The target is a dinitrogenase iron-molybdenum cofactor biosynthesis domain-containing protein from unclassified Ignavibacteriales.

Target sequence: MNERIAISIEESGNGRETVAEHFGRCSKFKVCELDDDKTLIKTEIYFNPLVGEHNGACQLPGYVKQFNVNTIIAGGMGQKAVNNFLNYDISVITAPGLLFQEAFDLYLQGKLSGYEACKHEHHHHHEHNPDSEHHYDHHHN

Starting minibinder: NEYRRRRRIELQRQLQFLLRQLSFYQEKRREAEKNGNDEQARYLSEVIIAIRRDIIKVIEELAAV

A model of the two together, with the target as the first chain:
């Protein structure tokens, strides 16, 4: 089975694609399919149909489930959305603001922590180590 | 089981249909806004809201399959 990862994307006014700061407000998801050698073989785009919806962020994990992904790389999301992803056996990585390619490359290197979405609820870190930590308190349980 | 697999496929087809309808009406709303047709744009916003509610229902059903 090929590995598939989804990255939640927001686009800036100049067309730059970054990991959305807020999961529920992303414009689209880019899904990257990797072969057994971790070579990118396919990229798919799925637009977010629920932008502006009151309950959209809570419903998006069910939508992402349909992409058959092992992992979602996203920005800040509430605990209910995290729990929904985990119930679907989708790992969550928090990496808001990175360029799409940066997030993808760091993921392949094993440098994105799967804990960020659940971990950044507290201000216990006061300095960044750019090669090992990438979290702020976007947590809002 | 085969029933759940078939139901998942049917719901996925319904989701794709709704997503295509959403894209169509979003484009029509953009055209109305570009042309200054504010009344049409408001009408299309209501249509889009209804389509999104249907999308949410299908997503919920898919999650339960």
């Amino acid at each position: 089975m090929n590995e598939r990862i989804a990255i939640s994307i927001e686009e800036s006014g100049n067309g730059r694609e970054t990991v959305a700061e807020h999961f529920g407000r992303c414009s689209k998801f880019k899904v990257c399919e990797l072969d057994d050698d971790k070579t990118l073989i396919k990229t798919e785009i799925y637009f977010n149909p629920l932008v502006g919806e009151h309950n959209g962020a809570c419903q998006l994990p069910g939508y992402v489930k349909q992409f058959n992904v092992n992992t979602i790389i996203a920005g800040g999301m509430g605990q209910k959305a995290v729990n929904n992803f985990l119930n679907y056996d989708i790992s969550v990585i928090t990496a808001p603001g990175l360029l799409f390619q940066e997030a993808f490359d760091l993921y392949l290197q094993g440098k994105l922590s799967g804990y960020e979405a659940c971990k950044h609820e507290h201000h216990h870190h006061h300095e960044h180590n750019p090669d090992s930590e990438h979290h702020y308190d976007h947590h809002h349980n | 089981n085969e029933y759940r697999r078939r139901r998942r496929i049917e719901l996925q087809r319904q989701l794709q249909f709704l997503l295509r309808q959403l894209s169509f009406y979003q484009e029509k709303r953009r055209e109305a806004e570009k042309n200054g047709n504010d009344e049409q744009a408001r009408y299309l916003s209501e249509v889009i809201i209804a389509i999104r509610r249907d999308i949410i229902k299908v997503i919920e059903e898919l999650a339960a399959v």

All structures and effects on binding described here were predicted by computation, not measured.

The first variant, N37D+R52Q, was far less likely to bind, by the model, than the starting design, its parent. Binder Arg52, on helix 2, had hydrogen-bonded to the backbone of target Pro49 and Val51 and rested against Glu53, whereas Asn37 lay in a binder loop with no lasting contact. The variant could not be placed reliably on the target. The shorter, uncharged side chain at 52 was the likelier cause, but the pair did not separate the two substitutions.

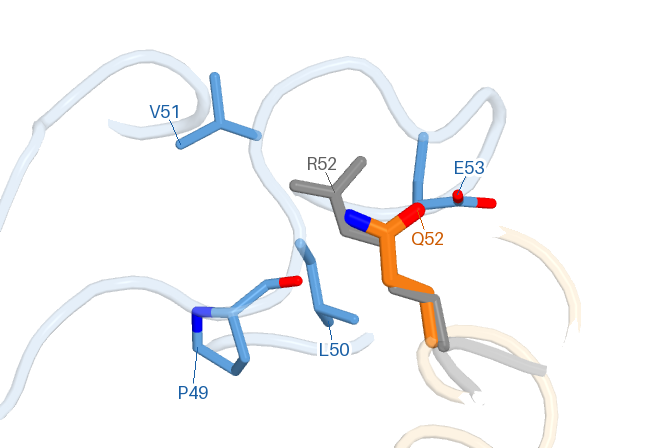
R52Q laid onto the parent's pose near target Pro49, Leu50, Val51 and Glu53, with the old side chain gray, the new one orange and the target's residues blue. These views use one predicted model apiece and draw its polar contacts as dashes; the discussion ignores those that don't recur across predictions.

With L15F+R52Y, predicted affinity decreased sharply. Binder Leu15, on helix 1, had leaned on target Tyr63, and Arg52 had bonded to the backbone of the target's loop. Both replacements brought in rigid aromatic rings, and no dependable binding arrangement emerged. Either ring might have been hard to accommodate.

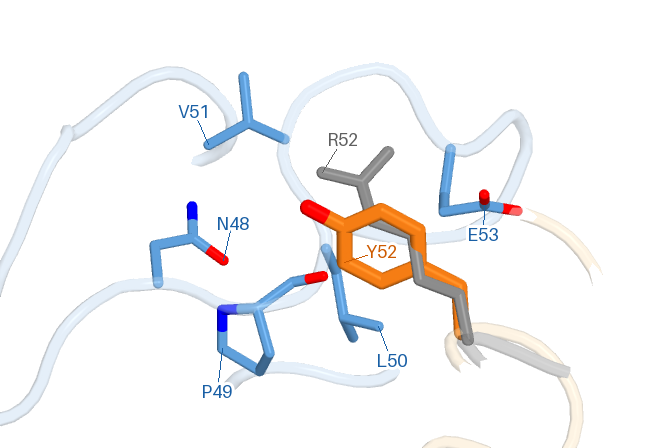
R52Y superimposed on the parent's pose, with target residues Asn48 to Val51 and Glu53.

D38K left predicted affinity about the same. Neither aspartate nor lysine at this position on binder helix 2 engaged the target steadily, which probably explained why even a charge reversal mattered so little.

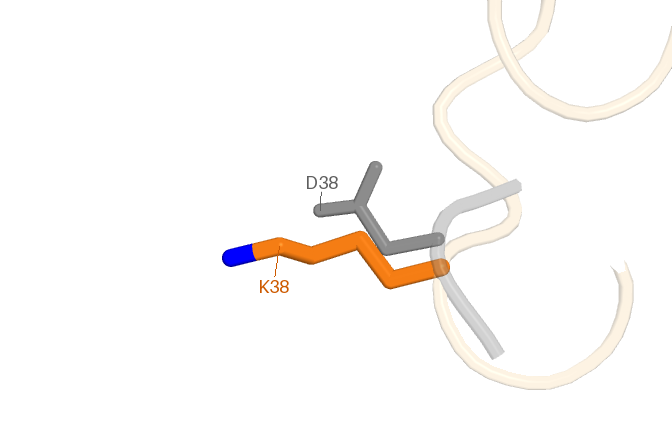
D38K, with no target residue close enough to draw.

On its own, R52Q underperformed badly in silico. In place of the parent's hydrogen bonds to target Pro49 and Val51 and its contact with Glu53, the model offered no trustworthy complex. This substitution was therefore enough to account for the first variant's result. In this parent, the interface seemed to depend on the reach or charge of arginine.

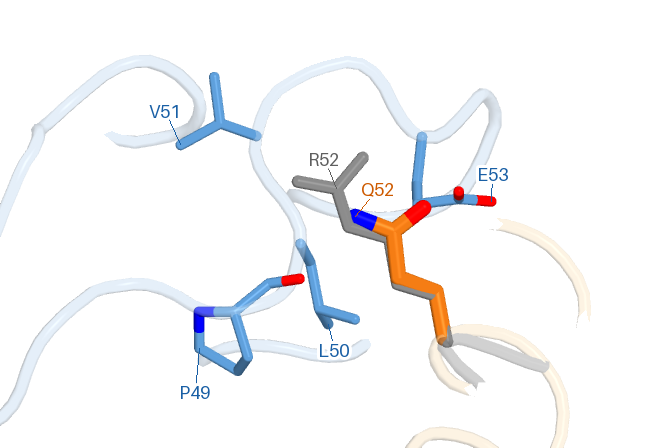
R52Q overlaid on the parent's pose beside target Pro49, Leu50, Val51 and Glu53.

The predicted effect of L19I was neutral. Leu19, on binder helix 1, had touched target Pro49, and isoleucine kept that contact while also reaching Tyr63. The position apparently accepted either branching pattern, but the added contact brought no evident benefit, and leucine stayed.

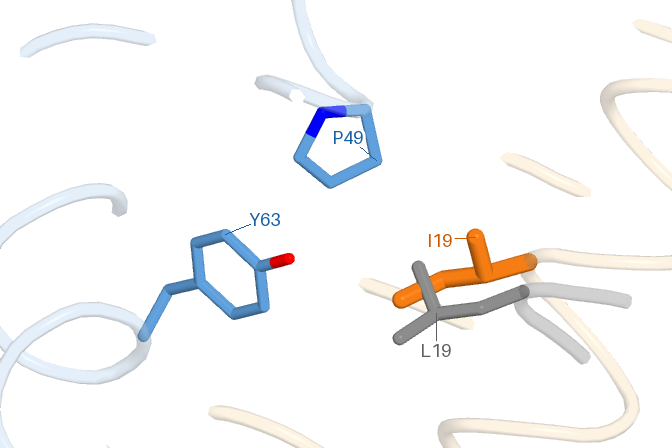
L19I alongside target Pro49 and Tyr63.

I49K+E60S was expected to enhance affinity and became the new parent. Both substitutions lay on binder helix 2. Position 49 had no steady contact before or after, while Ser60 gave up the hydrogen bond and packing that Glu60 had made with target Gln59. Elsewhere, binder Arg52 gained a contact with target Leu50. Lysine may have suited an exposed position better than isoleucine, or the small serine may have let the helix settle differently. Neither could be credited alone, but the bond to Gln59 was evidently dispensable.

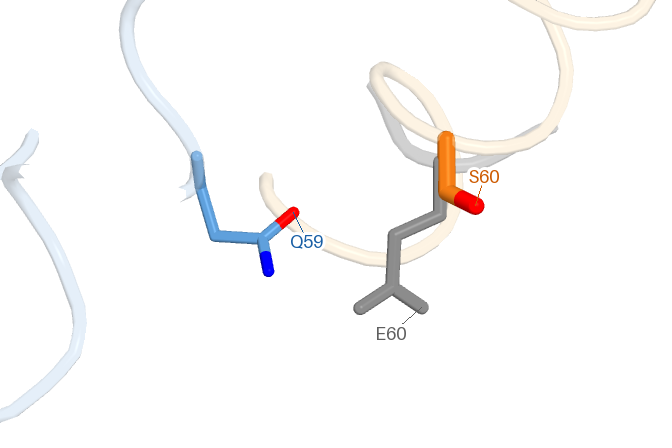
E60S next to target Gln59.

Adding N37D to this parent made no appreciable difference in silico. The binder loop residue stayed clear of the target as either amide or acid, consistent with its having been a bystander in the first variant.

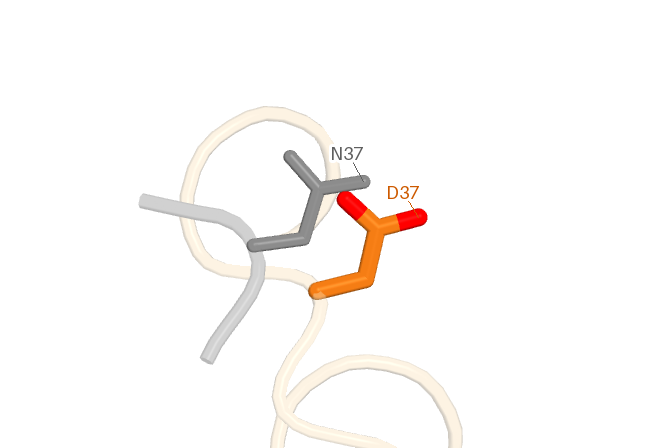
N37D, with no target residue within drawing range.

L62M made the binder much less likely to bind, by the model. Leu62, near the end of binder helix 2, had rested against target Gln66, and with methionine the binder's placement became uncertain. Methionine is also hydrophobic, but it is unbranched and more flexible, so the compact shape of leucine may have mattered.

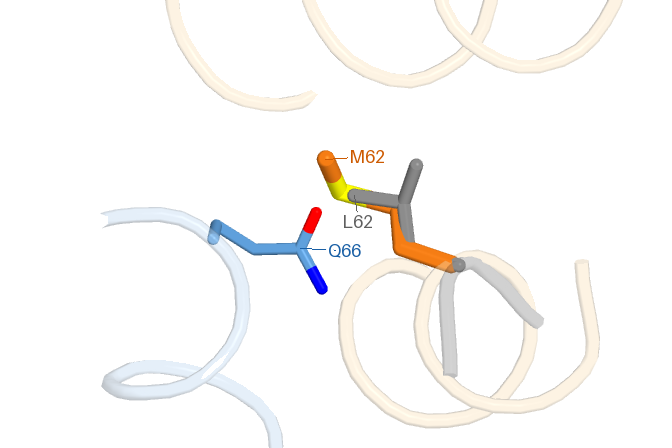
L62M beside target Gln66.

R52Q was then tried in the parent carrying Lys49 and Ser60, and predicted affinity increased. Binder Gln52 preserved the hydrogen bonds to the backbone of target Pro49 and Val51 and the contact with Leu50, losing only the contact with Glu53. An amide can donate hydrogen bonds to backbone carbonyls, so a positive charge was apparently not essential here.

The same substitution had been strongly unfavorable in the starting design. Its effect thus depended on I49K+E60S, perhaps because those changes seated the helix so that a shorter side chain could reach the loop. Gln52 was carried forward.

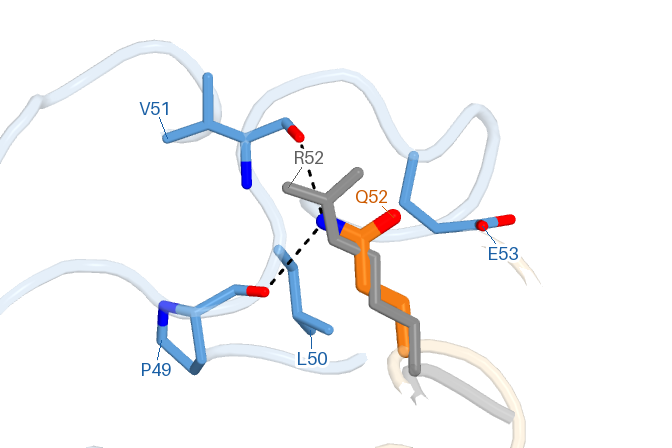
R52Q with target Pro49, Leu50, Val51 and Glu53.

For S23M+E33I, the predicted effect was strongly negative. Neither Ser23 nor Glu33, both on binder helix 1, had held a steady contact with the target, yet the variant had no well-defined binding mode. The contacts did not explain this, although replacing polar residues with hydrophobic ones might have disturbed the binder's own fold or favored competing placements.

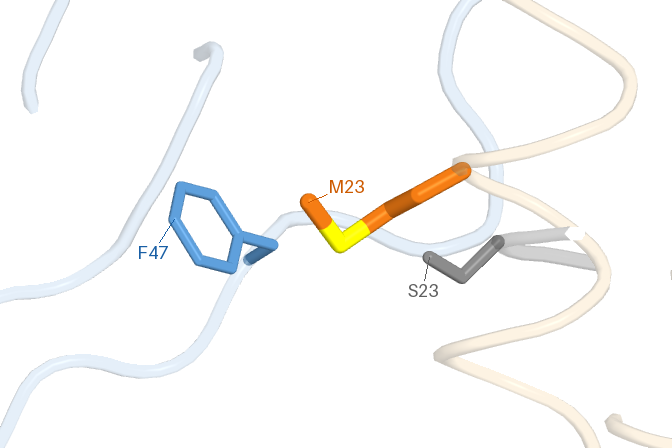
S23M near target Phe47.

L22F+Q52L fell far below the parent in predicted affinity. Binder Leu22 had lain against target Pro49, while Gln52 had bonded to the backbone of the same loop, and the model could no longer settle on a complex. A leucine side chain cannot form those hydrogen bonds, and phenylalanine may have crowded the proline. Either change could have been responsible.

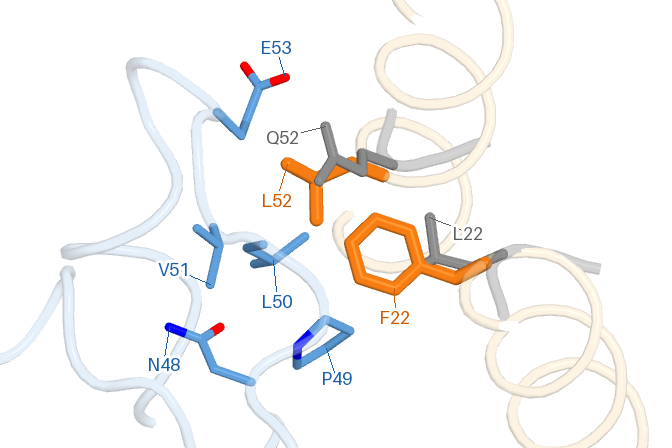
Q52L and L22F mapped onto the parent's pose, with target Asn48 to Val51 and Glu53.

R29E was expected to reduce affinity. This position on binder helix 1 made no persistent contact with the target as arginine or as glutamate, so no direct interaction accounted for the decline. The charge reversal may have acted indirectly, through the binder's own electrostatics.

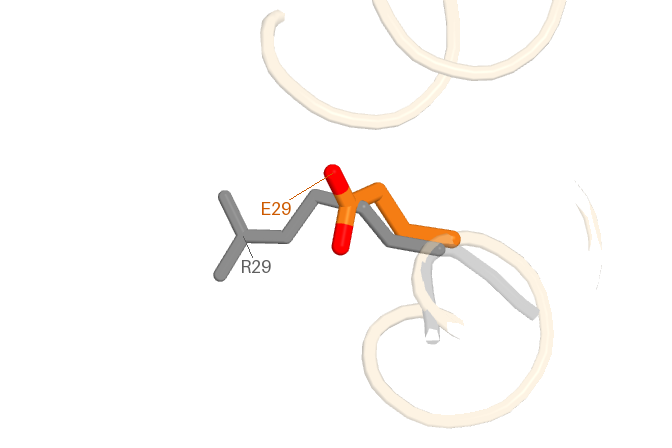
R29E, with no target residue near enough to show.

I55L+I59W underperformed the parent by a wide margin in silico. On binder helix 2, Ile55 had met target Pro49 and Leu50, and Ile59 had fitted against target Gly62 and Tyr63. The variant yielded no credible docked structure. Glycine lets a neighboring helix approach closely, so tryptophan may have been too large there, although the altered branching at 55 could also have contributed.

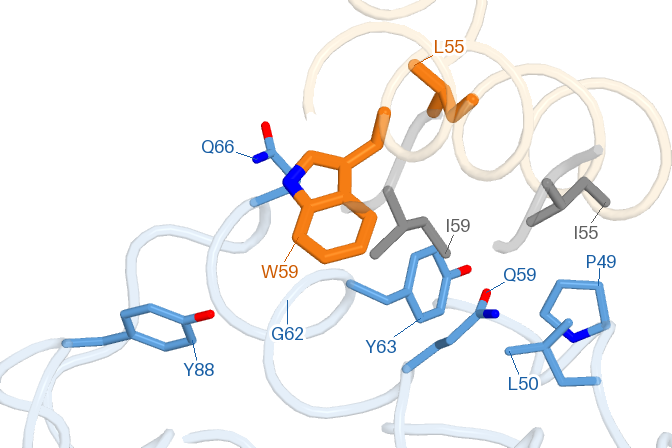
I59W and I55L among target Pro49, Leu50, Gln59, Gly62, Tyr63, Gln66 and Tyr88.

Predicted affinity also dropped steeply with L22Y+L62N. The binder's leucines had contacted target Pro49 and Gln66, respectively, and without them its position on the target was unresolved. One became larger and aromatic, the other polar. The result fitted the earlier losses involving these positions, without showing which substitution weighed more.

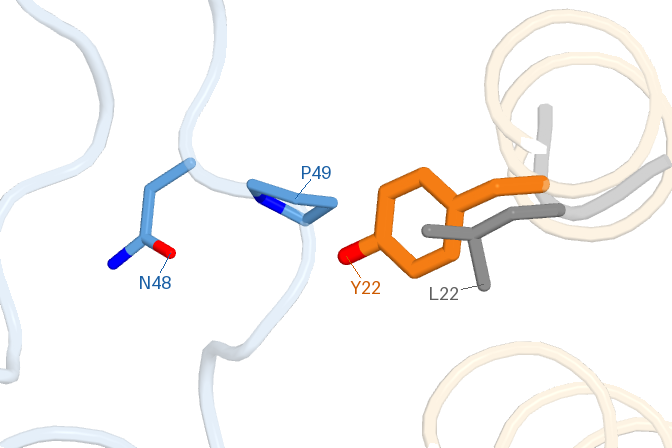
L22Y beside target Asn48 and Pro49.

The variant A63P was less likely to bind, by the model. Binder Ala63, near the end of helix 2, had touched target Tyr88, and proline kept that contact and added Lys65. Proline lacks the backbone NH needed for helical hydrogen bonding, however, and strain in the last turn may have outweighed the broader contact.

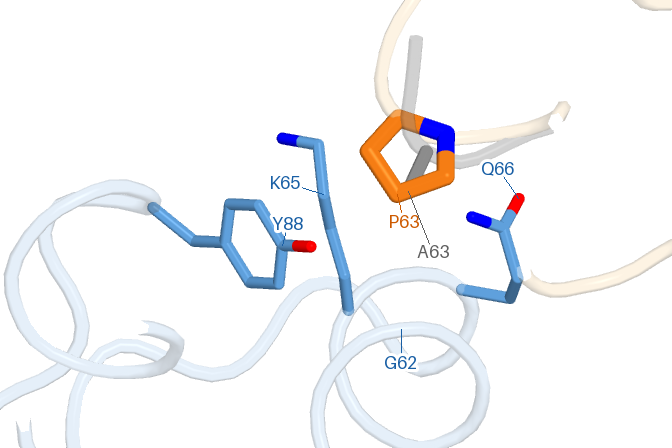
A63P with target Gly62, Lys65, Gln66 and Tyr88.

I59L had a large negative predicted effect. Binder Leu59 still touched target Tyr63, but it met target Gln59 instead of Gly62. Further losses followed across the interface: binder Leu15 parted from target Tyr63, Ile55 from Pro49, and Leu62 from Gln66. Leucine and isoleucine are isomers, so shape was the probable cause. The branch close to isoleucine's backbone seemed to seat the helix in a way that supported the surrounding contacts.

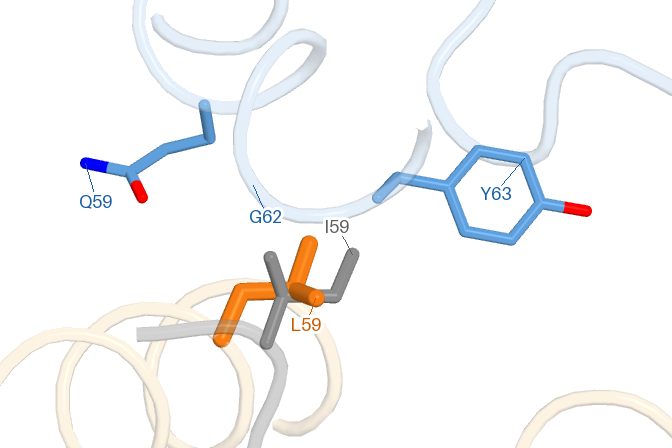
I59L against target Gln59, Gly62 and Tyr63.

A63V greatly outperformed the parent in silico and replaced it. Where binder Ala63 had reached only target Tyr88, valine also met Gly62 and Lys65. Its extra methyl groups probably filled space between the aromatic ring and the target's helix. Proline had also reached Lys65, but valine made the contact with Gly62 as well and retained a backbone NH, which may explain their opposite outcomes.

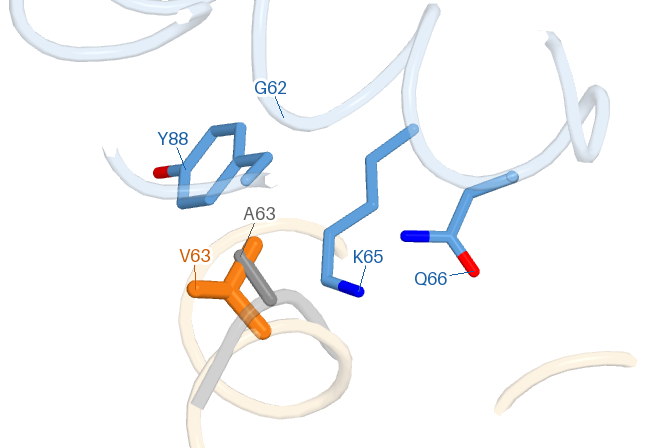
A63V amid target Gly62, Lys65, Gln66 and Tyr88.

With S23M+N37D, predicted affinity was essentially unchanged, and neither substitution was kept. Both binder positions remained without steady target contacts. The tolerance of Met23 cast suspicion on E33I in the earlier S23M+E33I variant, although the parent had since gained Val63 and might simply have become more forgiving.

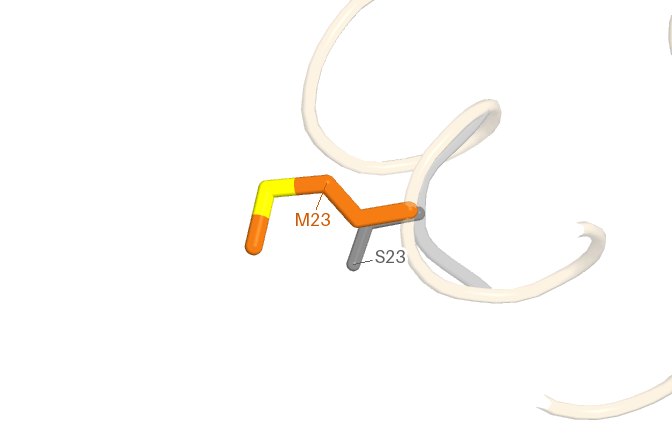
S23M, with no target residue close enough to appear.

Q26M+R29E performed on a par with the parent in silico and was not adopted. Neither position on binder helix 1 engaged the target steadily, before or after. R29E alone had been unfavorable, so either Met26 offset it or the parent with Val63 tolerated it better. The contacts could not distinguish these possibilities.

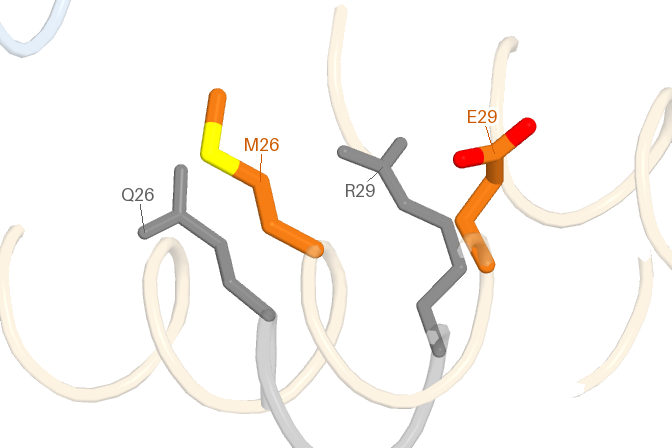
Q26M and R29E, with no target residue near enough to be drawn.

The best design overall carried I49K+R52Q+E60S+A63V. It was expected to bind far better than the starting design, and its interface was modelled with confidence.

Final minibinder: NEYRRRRRIELQRQLQFLLRQLSFYQEKRREAEKNGNDEQARYLSEVIKAIQRDIIKVISELVAV

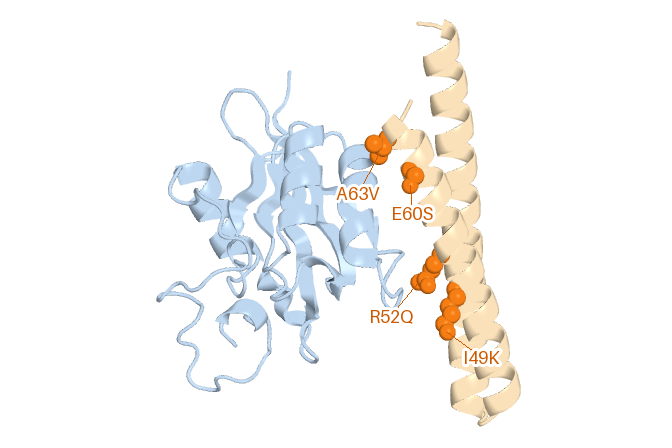
The whole final complex, with the target pale blue, the binder pale orange and the side chains that differ from the start as orange spheres.

For this target, the predictions favored closely fitted aliphatic side chains together with a polar anchor. At the target's loop, binder Leu19, Leu22 and Ile55 gathered around Pro49, and Ile56 touched Leu50, Glu53 and Gln59. Position 19 accepted isoleucine equally well. Binder position 52 favored a hydrogen-bond donor able to reach the backbone of target Pro49 and Val51. Arginine served in the starting design, and glutamine was preferred only once Lys49 and Ser60 were present in the binder.

Along the target's helical surface, the predictions favored binder Leu15 against Tyr63, Ile59 against Gly62 and Tyr63, and Leu62 against Gln66. At binder position 63, they favored a small branched side chain, valine, nestled among target Gly62, Lys65 and Tyr88. A hydrogen bond from binder position 60 to target Gln59 was unnecessary, and the substitutions at binder positions 37 and 38 had little effect on their own.

The predictions argued against leucine at binder position 59, methionine at 62 and proline at 63. Aromatic residues at 15, 22, 52 or 59, leucine at 52 or 55, asparagine at 62 and isoleucine at 33 all appeared in strongly disfavored variants, though only in pairs that left individual blame uncertain. Hydrophobicity alone was a poor guide, because the modelled interface depended on side-chain shape and on the substitutions already in place.